# Swapping residues in a minibinder against a Chlorobiaceae archease

The starting design is a 68-residue helical minibinder that lays its second and third helices against an archease domain-containing protein from Chlorobiaceae.

Target sequence, possibly one domain of the protein: MGCVYCLCKGLSNDPLRRFLNMPHRQLDHTADLCFEVTAGSYPELLGEALCAMTEWIGPEWKNSAVERPFRIEAPDRVALLVDLLNEALALSQIYREAYGALSIRSSGEEFIEGAFLGRAISGARNEIKAVTWHGAKVEQRADGSWLAILLMDI

Starting binder: NPEIDALSREVLEAAKQDISQTLPFWLATQARYLKVKYPNGSEEDKRIIDNMLKILEEIKQRMRKQRQ

This is the structural model for those sequences.
């Protein structure tokens, strides 16, 4: 049951890619980097948040494709999202990689198991030190769509 | 192993201090990196790395419960 969520523009080698525009935007915040992320489902929200983070980092992609497994357990959806993104940051530093897609093998309200999909990198434009708990928010809106607000320490 | 010993001292010092929100994540990433770098390390080295990760996880959970 591995579904792939979001694919960063810089990760794809598909010359006909025309529709991978998941909504996200950087919010203006004087002390830290802040993202607003929206999606039609919670799994898509996770993938969109990963893409927003990776796009900010601006990796210098190499050709070696990678798949990095993960399992995250956390008490709620905000914690799951924050811990997932911090795991991507940790793995990126350990292995010199960046990730543009999220494959979910299984998930619940308190766990996610799957893999980050990406490539090796030779460098990056920006650094994110951590995704913080302060001000992090996840909610489902009345129309059924999902919203996250994320604060990044840079 | 001098890299592991040096990082362990840094983790123990961080545990004593009022530290930034990012330092435990950074130190844990360094400890995990050394685990990958030295996969055939001594049992003592493995215990030191595991102890560092345990300490850093406890710091993370304390910060999470404070709910800044």
């Amino acid at each position: 049951m591995g579904c792939v969520y979001c694919l960063c523009k810089g990760l794809s080698n598909d010359p006909l890619r025309r529709f991978l525009n998941m909504p996200h935007r950087q919010l203006d915040h004087t002390a830290d980097l802040c993202f607003e992320v929206t999606a039609g489902s919670y799994p898509e929200l996770l993938g969109e948040a990963l893409c927003a983070m990776t796009e900010w980092i601006g990796p210098e992609w190499k050709n070696s494709a990678v798949e990095r497994p993960f399992r995250i357990e956390a008490p709620d959806r905000v914690a799951l999202l924050v811990d997932l993104l911090n795991e991507a940051l940790a793995l990126s530093q350990i292995y010199r990689e960046a990730y543009g897609a999220l494959s979910i093998r299984s998930s619940g309200e308190e766990f996610i198991e799957g893999a980050f999909l990406g490539r090796a990198i030779s460098g990056a434009r920006n650094e994110i030190k951590a995704v913080t708990w302060h001000g992090a928010k996840v909610e489902q809106r009345a129309d059924g769509s999902w919203l996250a607000i994320l604060l990044m320490d840079i | 192993n001098p890299e592991i010993d040096a990082l362990s001292r840094e983790v123990l010092e961080a545990a004593k201090q009022d530290i930034s929100q990012t330092l435990p994540f950074w130190l844990a990433t360094q400890a995990r990196y050394l685990k990958v770098k030295y996969p055939n390390g001594s049992e003592e080295d493995k215990r030191i790395i595991d102890n560092m990760l345990k300490i850093l996880e406890e710091i993370k959970q304390r910060m999470r419960k404070q709910r800044q």

On binder helix 2, T22 and F25 sit by target A130, while T29, Y33 and V36 cover a helical patch around target A90, I94 and Y95. Binder R32 forms a salt bridge with target E87, and K60 and R64 on binder helix 3 both pair with target D83.

All structures here are modeled, and every binding outcome is a prediction drawn from them, not a measurement. Each variant is built on the running best, initially the starting design.

## R32→E + V36→M + K60→G

Binder R32 and K60 pair with target E87 and D83, and V36 rests on target I94 and Y95. Swapping all three brings a large predicted loss, with no reliable pose. A likely cause is that glutamate puts a negative charge beside E87 while glycine offers D83 nothing.

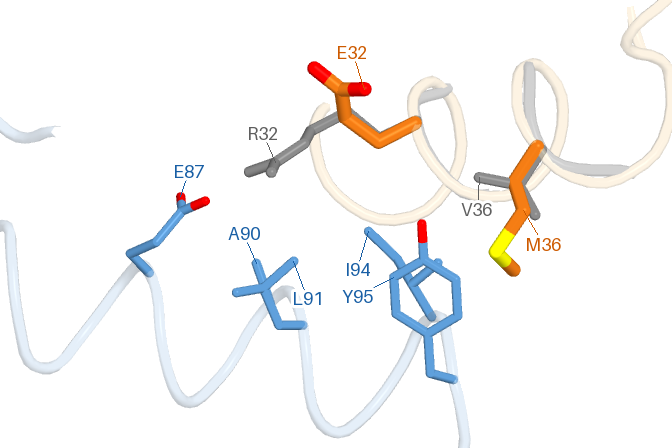
R32→E and V36→M overlaid on the earlier pose near target E87, I94 and Y95, with old side chains gray, new ones orange and target residues blue. Throughout, dashed lines are the polar contacts of just the one model drawn; only those that persist from model to model count as bonds in the text.

## Q30→N + R32→D + R64→M

Binder Q30 only grazes target Q93, whereas R32 and R64 bridge to target E87 and D83. By the model, this variant is far less likely to bind, and its placement is uncertain. Losing both arginines against an acidic surface probably matters more than shortening the glutamine.

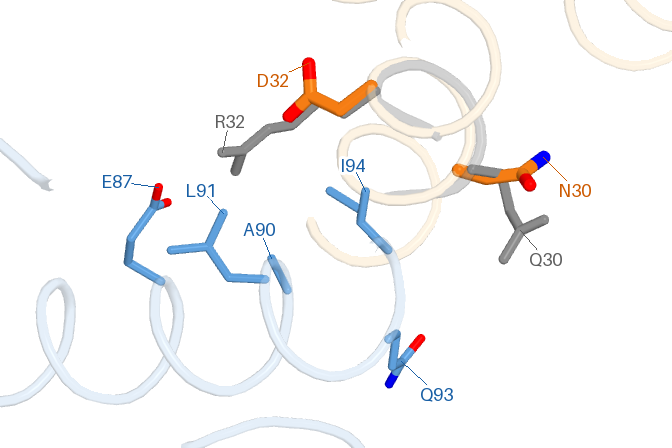
R32→D and Q30→N overlaid on the earlier pose near target E87, Q93 and I94.

## F25→D + K60→I

The binder's F25 ring lies on target N86 and A130, and K60 pairs with target D83. Predicted binding is much weaker. No dependable pose emerges, but the swaps plausibly sacrifice both ring packing and charge complementarity.

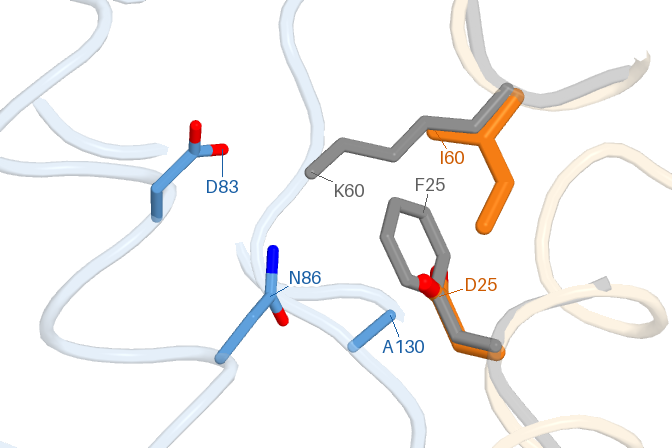
F25→D and K60→I overlaid on the earlier pose near target D83, N86 and A130.

## K60→M + R64→E

Both old residues pair with target D83, and R64 also leans on target W133. The variant comes out far behind in the prediction and has no settled pose. D83 would lose its positive partners and face another carboxylate, which may explain the result.

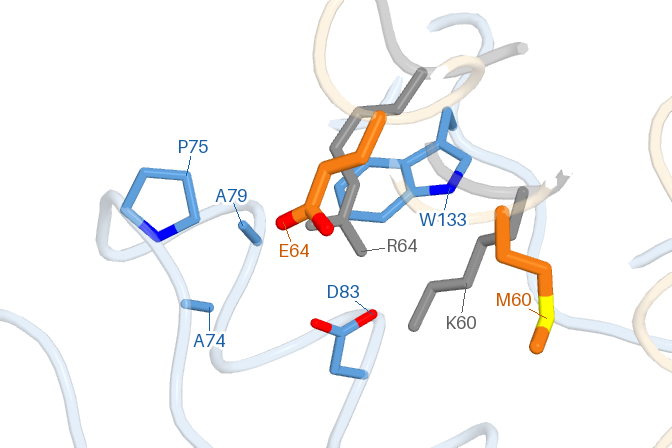
R64→E and K60→M beside target A79, D83 and W133.

## T29→G + Q30→L + Q68→Y

Binder T29 sits against target A90 and Q93, while Q30 and Q68 just brush target Q93 and H134. The result is a large predicted loss.

The binder shifts, bringing L30 onto target P15, L16, F19 and I94, and Y68 onto target W133. However, G29 hardly reaches the target, and binder R32 and Y33 leave I94. The new contacts apparently cannot make up for the original packing, and glycine may also weaken the helix.

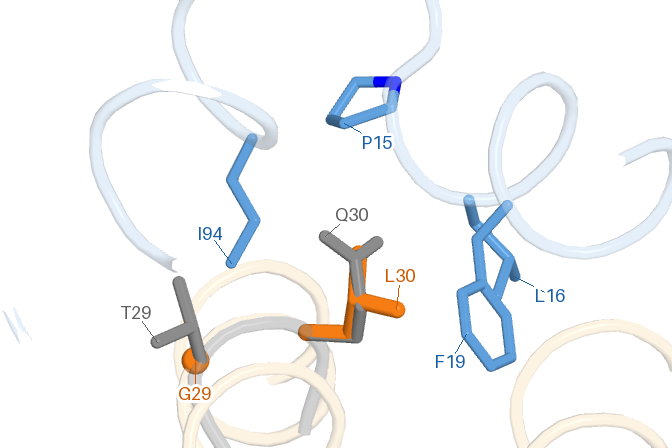
Q30→L and T29→G near target P15, L16, F19 and I94, with the old binder overlaid on the new pose.

## Q30→H + R64→Y

Binder Q30 skims target Q93, and R64 contacts target D83 and W133. This pair gives a predicted gain, and both swaps enter the running best.

In a shifted pose, Y64 lies against target P75, A79, D83 and W133 and hydrogen-bonds to D83. Tyrosine seems to suit this spot because its ring covers nonpolar surface while its hydroxyl can still serve the acid. H30 has no stable contact, though the two swaps are not tested separately.

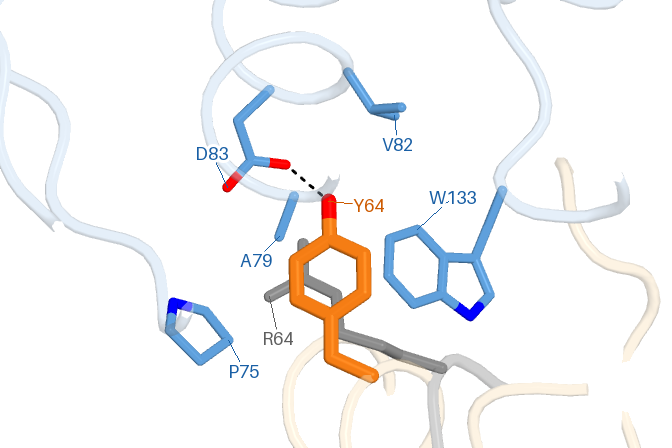
R64→Y among target P75, A79, D83 and W133.

## F25→H + T29→Y + Y64→V

Binder F25 now touches target V82 and N86, T29 meets target A90 and Q93, and Y64 fills the site beside target W133. Predicted binding drops sharply, leaving no trustworthy pose. Valine lacks tyrosine's reach and hydroxyl, and a bulky ring at 29 could crowd the target helix.

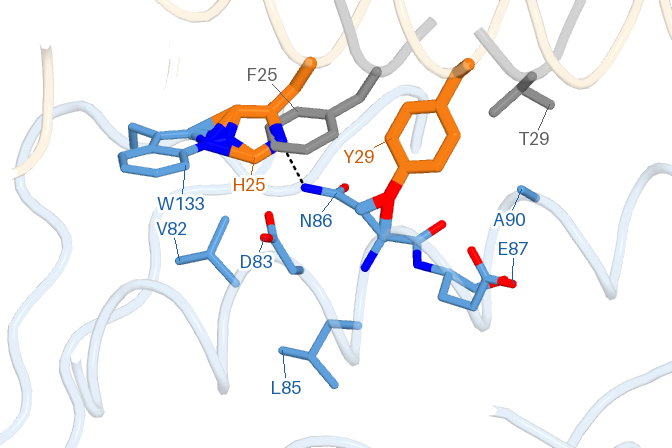
T29→Y and F25→H near target V82, N86 and A90.

## F25→L + K60→N

These swaps replace the ring on target V82 and N86 and the lysine paired with target D83. The variant is less likely to bind, by the model. The binder moves, L25 only grazes target N86 and A130, and N60 touches target W133. Binder Q21 gains hydrogen bonds to the target backbone, but these seem not to offset the lost packing and salt bridge.

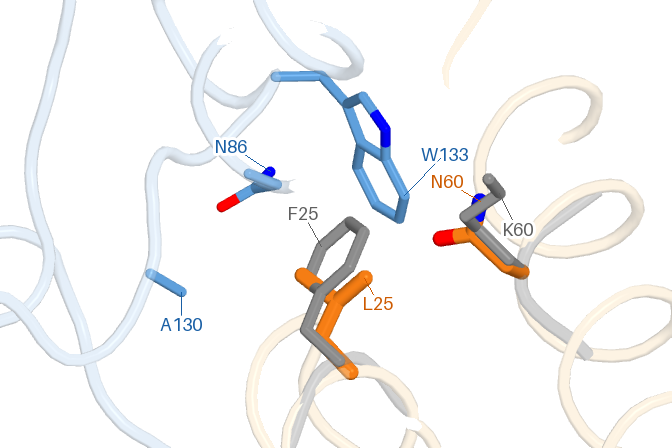
F25→L and K60→N near target N86, A130 and W133, with the old binder overlaid on the new pose.

## R32→Y + K60→R + Y64→N

Binder R32 pairs with target E87, while K60 and Y64 both engage target D83. The prediction puts this variant far behind, without a clear pose. Arginine preserves the charge at 60, so the likelier causes are the missing charge at 32 and ring at 64.

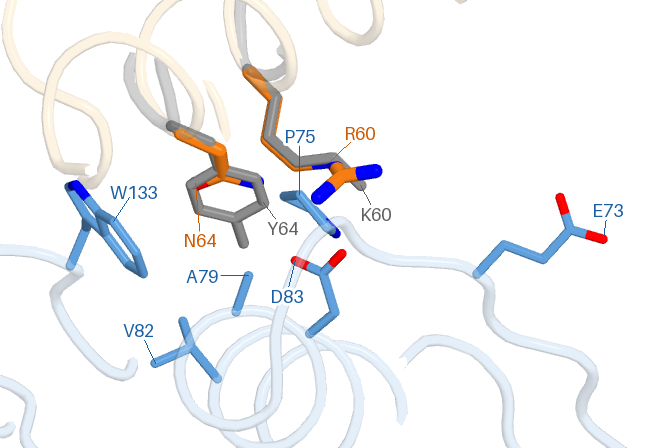
Y64→N and K60→R overlaid on the earlier pose near target P75, D83 and W133.

## A28→R + R32→M + P39→A

Of the old residues, only R32 has a steady partner, target E87. Predicted binding is about the same, and the swaps are not kept. R28 takes over the E87 salt bridge, while M32 settles on target A90 and I94. This suggests that the positive charge can come from either of two neighboring helical turns.

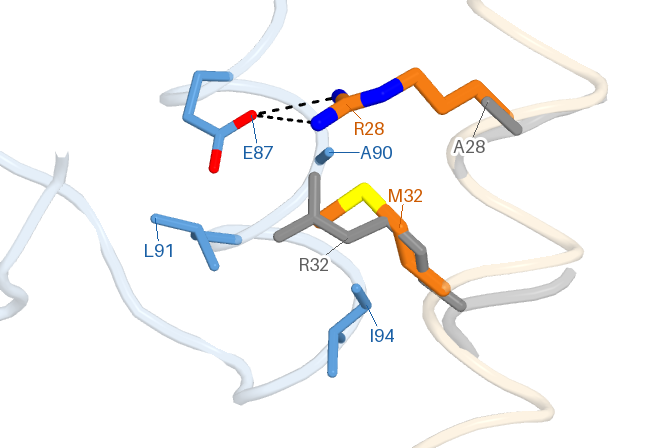
R32→M and A28→R beside target E87, A90 and I94.

## F25→N + R32→Y + R67→E

Binder F25 covers target V82 and N86, R32 pairs with target E87, and R67 rests on target W133. A large predicted loss follows, and the model cannot place the binder reliably. Reduced packing and a more negative binder facing target acids could both contribute.

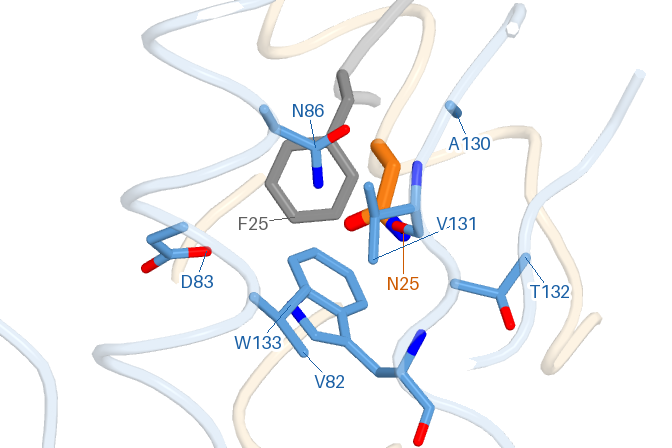
F25→N near target V82, N86 and A130.

## A6→R + F25→N

A6, on binder helix 1, has no regular target contact, while F25 lies on target V82 and N86. Predicted binding is weaker. The pose shifts, R6 finds no partner, and N25 scarcely reaches N86. The small amide probably leaves surface uncovered that the ring had buried.

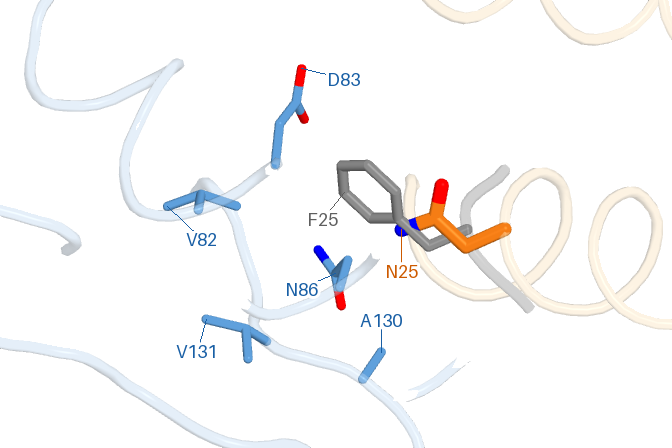
F25→N beside target V82, D83 and N86.

## F25→Q + P39→A + N40→D

Binder F25 contacts target V82 and N86, whereas loop residues P39 and N40 have no lasting contacts. This variant comes out behind in the prediction. Q25 touches target N86 and A130 and hydrogen-bonds to the N86 backbone, but the binder shifts and its V36 leaves target I94. The new bond may not repay the packing lost elsewhere.

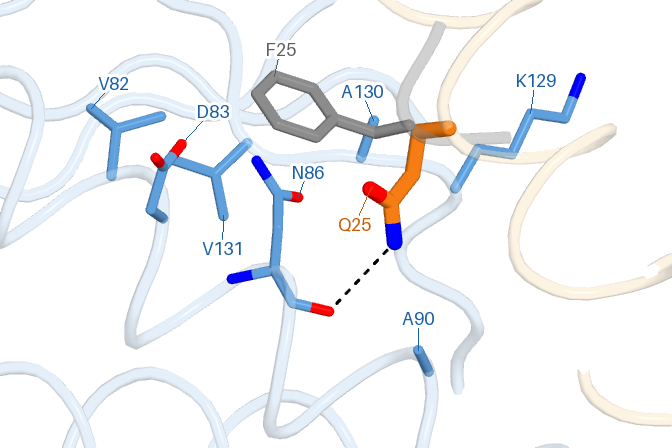
F25→Q among target V82, N86, K129 and A130.

## F25→P + R32→A + Q61→G

Binder F25 sits on target V82 and N86, R32 bridges to target E87, and Q61 brushes target P75. The model finds binding far less likely and gives no firm pose. Besides removing contacts, these swaps put proline and glycine into the two interface helices, which could destabilize them.

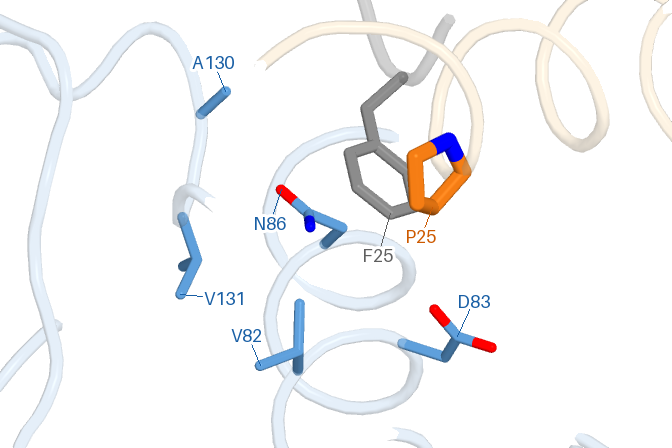
F25→P near target V82, N86 and A130.

## R32→M + Y64→R

Binder R32 pairs with target E87, and Y64 spans target P75, A79, D83 and W133. The predicted loss is large, with no convincing pose. M32 was tolerated alongside R28, but here neither position offers E87 a charge. Returning to arginine at 64 probably adds to the cost.

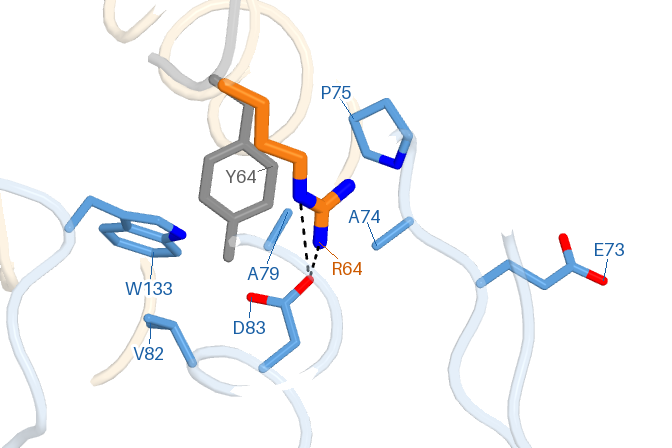
Y64→R among target P75, A79, D83 and W133.

## F25→Q + K54→D + E58→K

Binder F25 rests on target V82 and N86, while K54 and E58 on helix 3 have no steady target partners. The outcome is a predicted loss. Q25 again bonds to the N86 backbone, but binder K60 and M63 lose packing on target D83 and W133. Either the missing ring or the helix 3 charge swaps could be responsible.

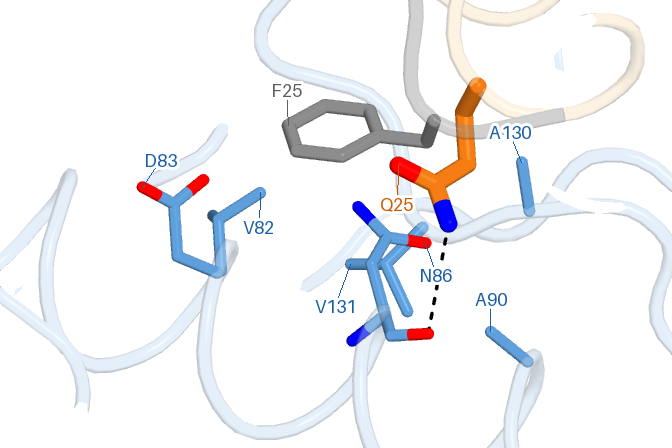
F25→Q beside target V82, N86 and A130.

## F25→R + R67→A

The old residues lie against target V82 and N86 (F25) and target W133 (R67). Predicted binding is far weaker, and the pose is unresolved. Arginine may fit the ring's site poorly, while alanine is probably too short to reach W133.

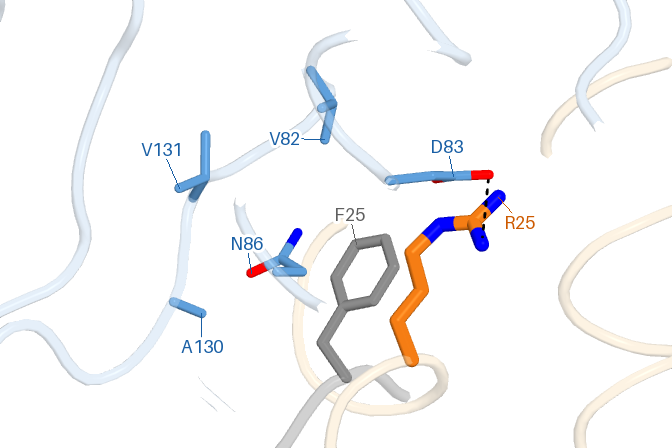
F25→R near target V82, D83, N86 and A130.

## P24→H + A28→R + K46→R

None of these binder positions has a stable target contact in the running best. The variant comes out far ahead in the prediction, and all three swaps carry forward.

R28 joins R32 in pairing with target E87. The pose shifts so that binder F25 reaches target L89 and A90, and binder Q21 hydrogen-bonds to the backbone of target W133. H24 and R46 make no steady contacts, so reinforcing the E87 pairing is the most plausible explanation, although no variant isolates it.

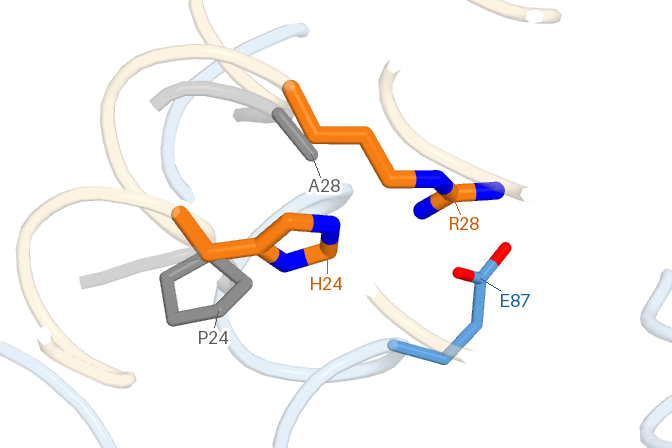
A28→R and P24→H shown with target E87.

## F25→Q + P39→A

Binder F25 now nestles among target N86, L89, A90, K129 and A130, while P39 still lacks a partner. The prediction is essentially unchanged, so the running best stays. Q25 contacts N86 and A130 and bonds to the N86 backbone. Glutamine may be tolerated here because R28 helps hold the interface, though the earlier Q25 variants also carried other swaps.

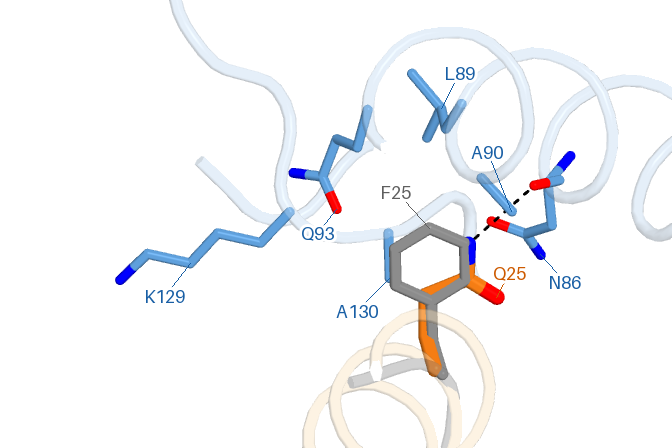
F25→Q among target N86, L89, A90 and A130.

## The final design and what the target wants

The overall best carries P24→H + A28→R + Q30→H + K46→R + R64→Y. Its predicted binding is far stronger than the start's, and its interface is modeled with confidence.

Final binder: NPEIDALSREVLEAAKQDISQTLHFWLRTHARYLKVKYPNGSEEDRRIIDNMLKILEEIKQRMYKQRQ

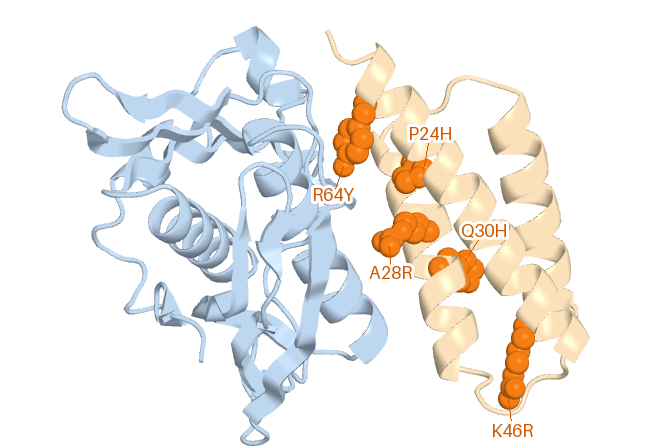
The final complex, with the target pale blue, the binder pale orange and side chains that differ from the start as orange spheres.

The predictions favor positive side chains facing the target's acids: binder R28 and R32 at E87, K60 at D83, and R67 near D76. At binder position 64 they favor tyrosine, which combines packing on target P75, A79 and W133 with a hydrogen bond to D83.

Binder position 25 seems to need a side chain that fits closely against target N86. Phenylalanine serves throughout, and glutamine matches it only in the final background. Binder T29, Y33 and V36 supply largely nonpolar packing around target I94, while binder Q21 and T22 add hydrogen bonds to the target's W133 backbone and D153.

Since every variant combines swaps, the cautions are inferences. The predictions argue against placing acids opposite target E87 or D83, leaving E87 without a positive partner, shrinking the side chain at binder position 64, and putting glycine or proline in the interface helices.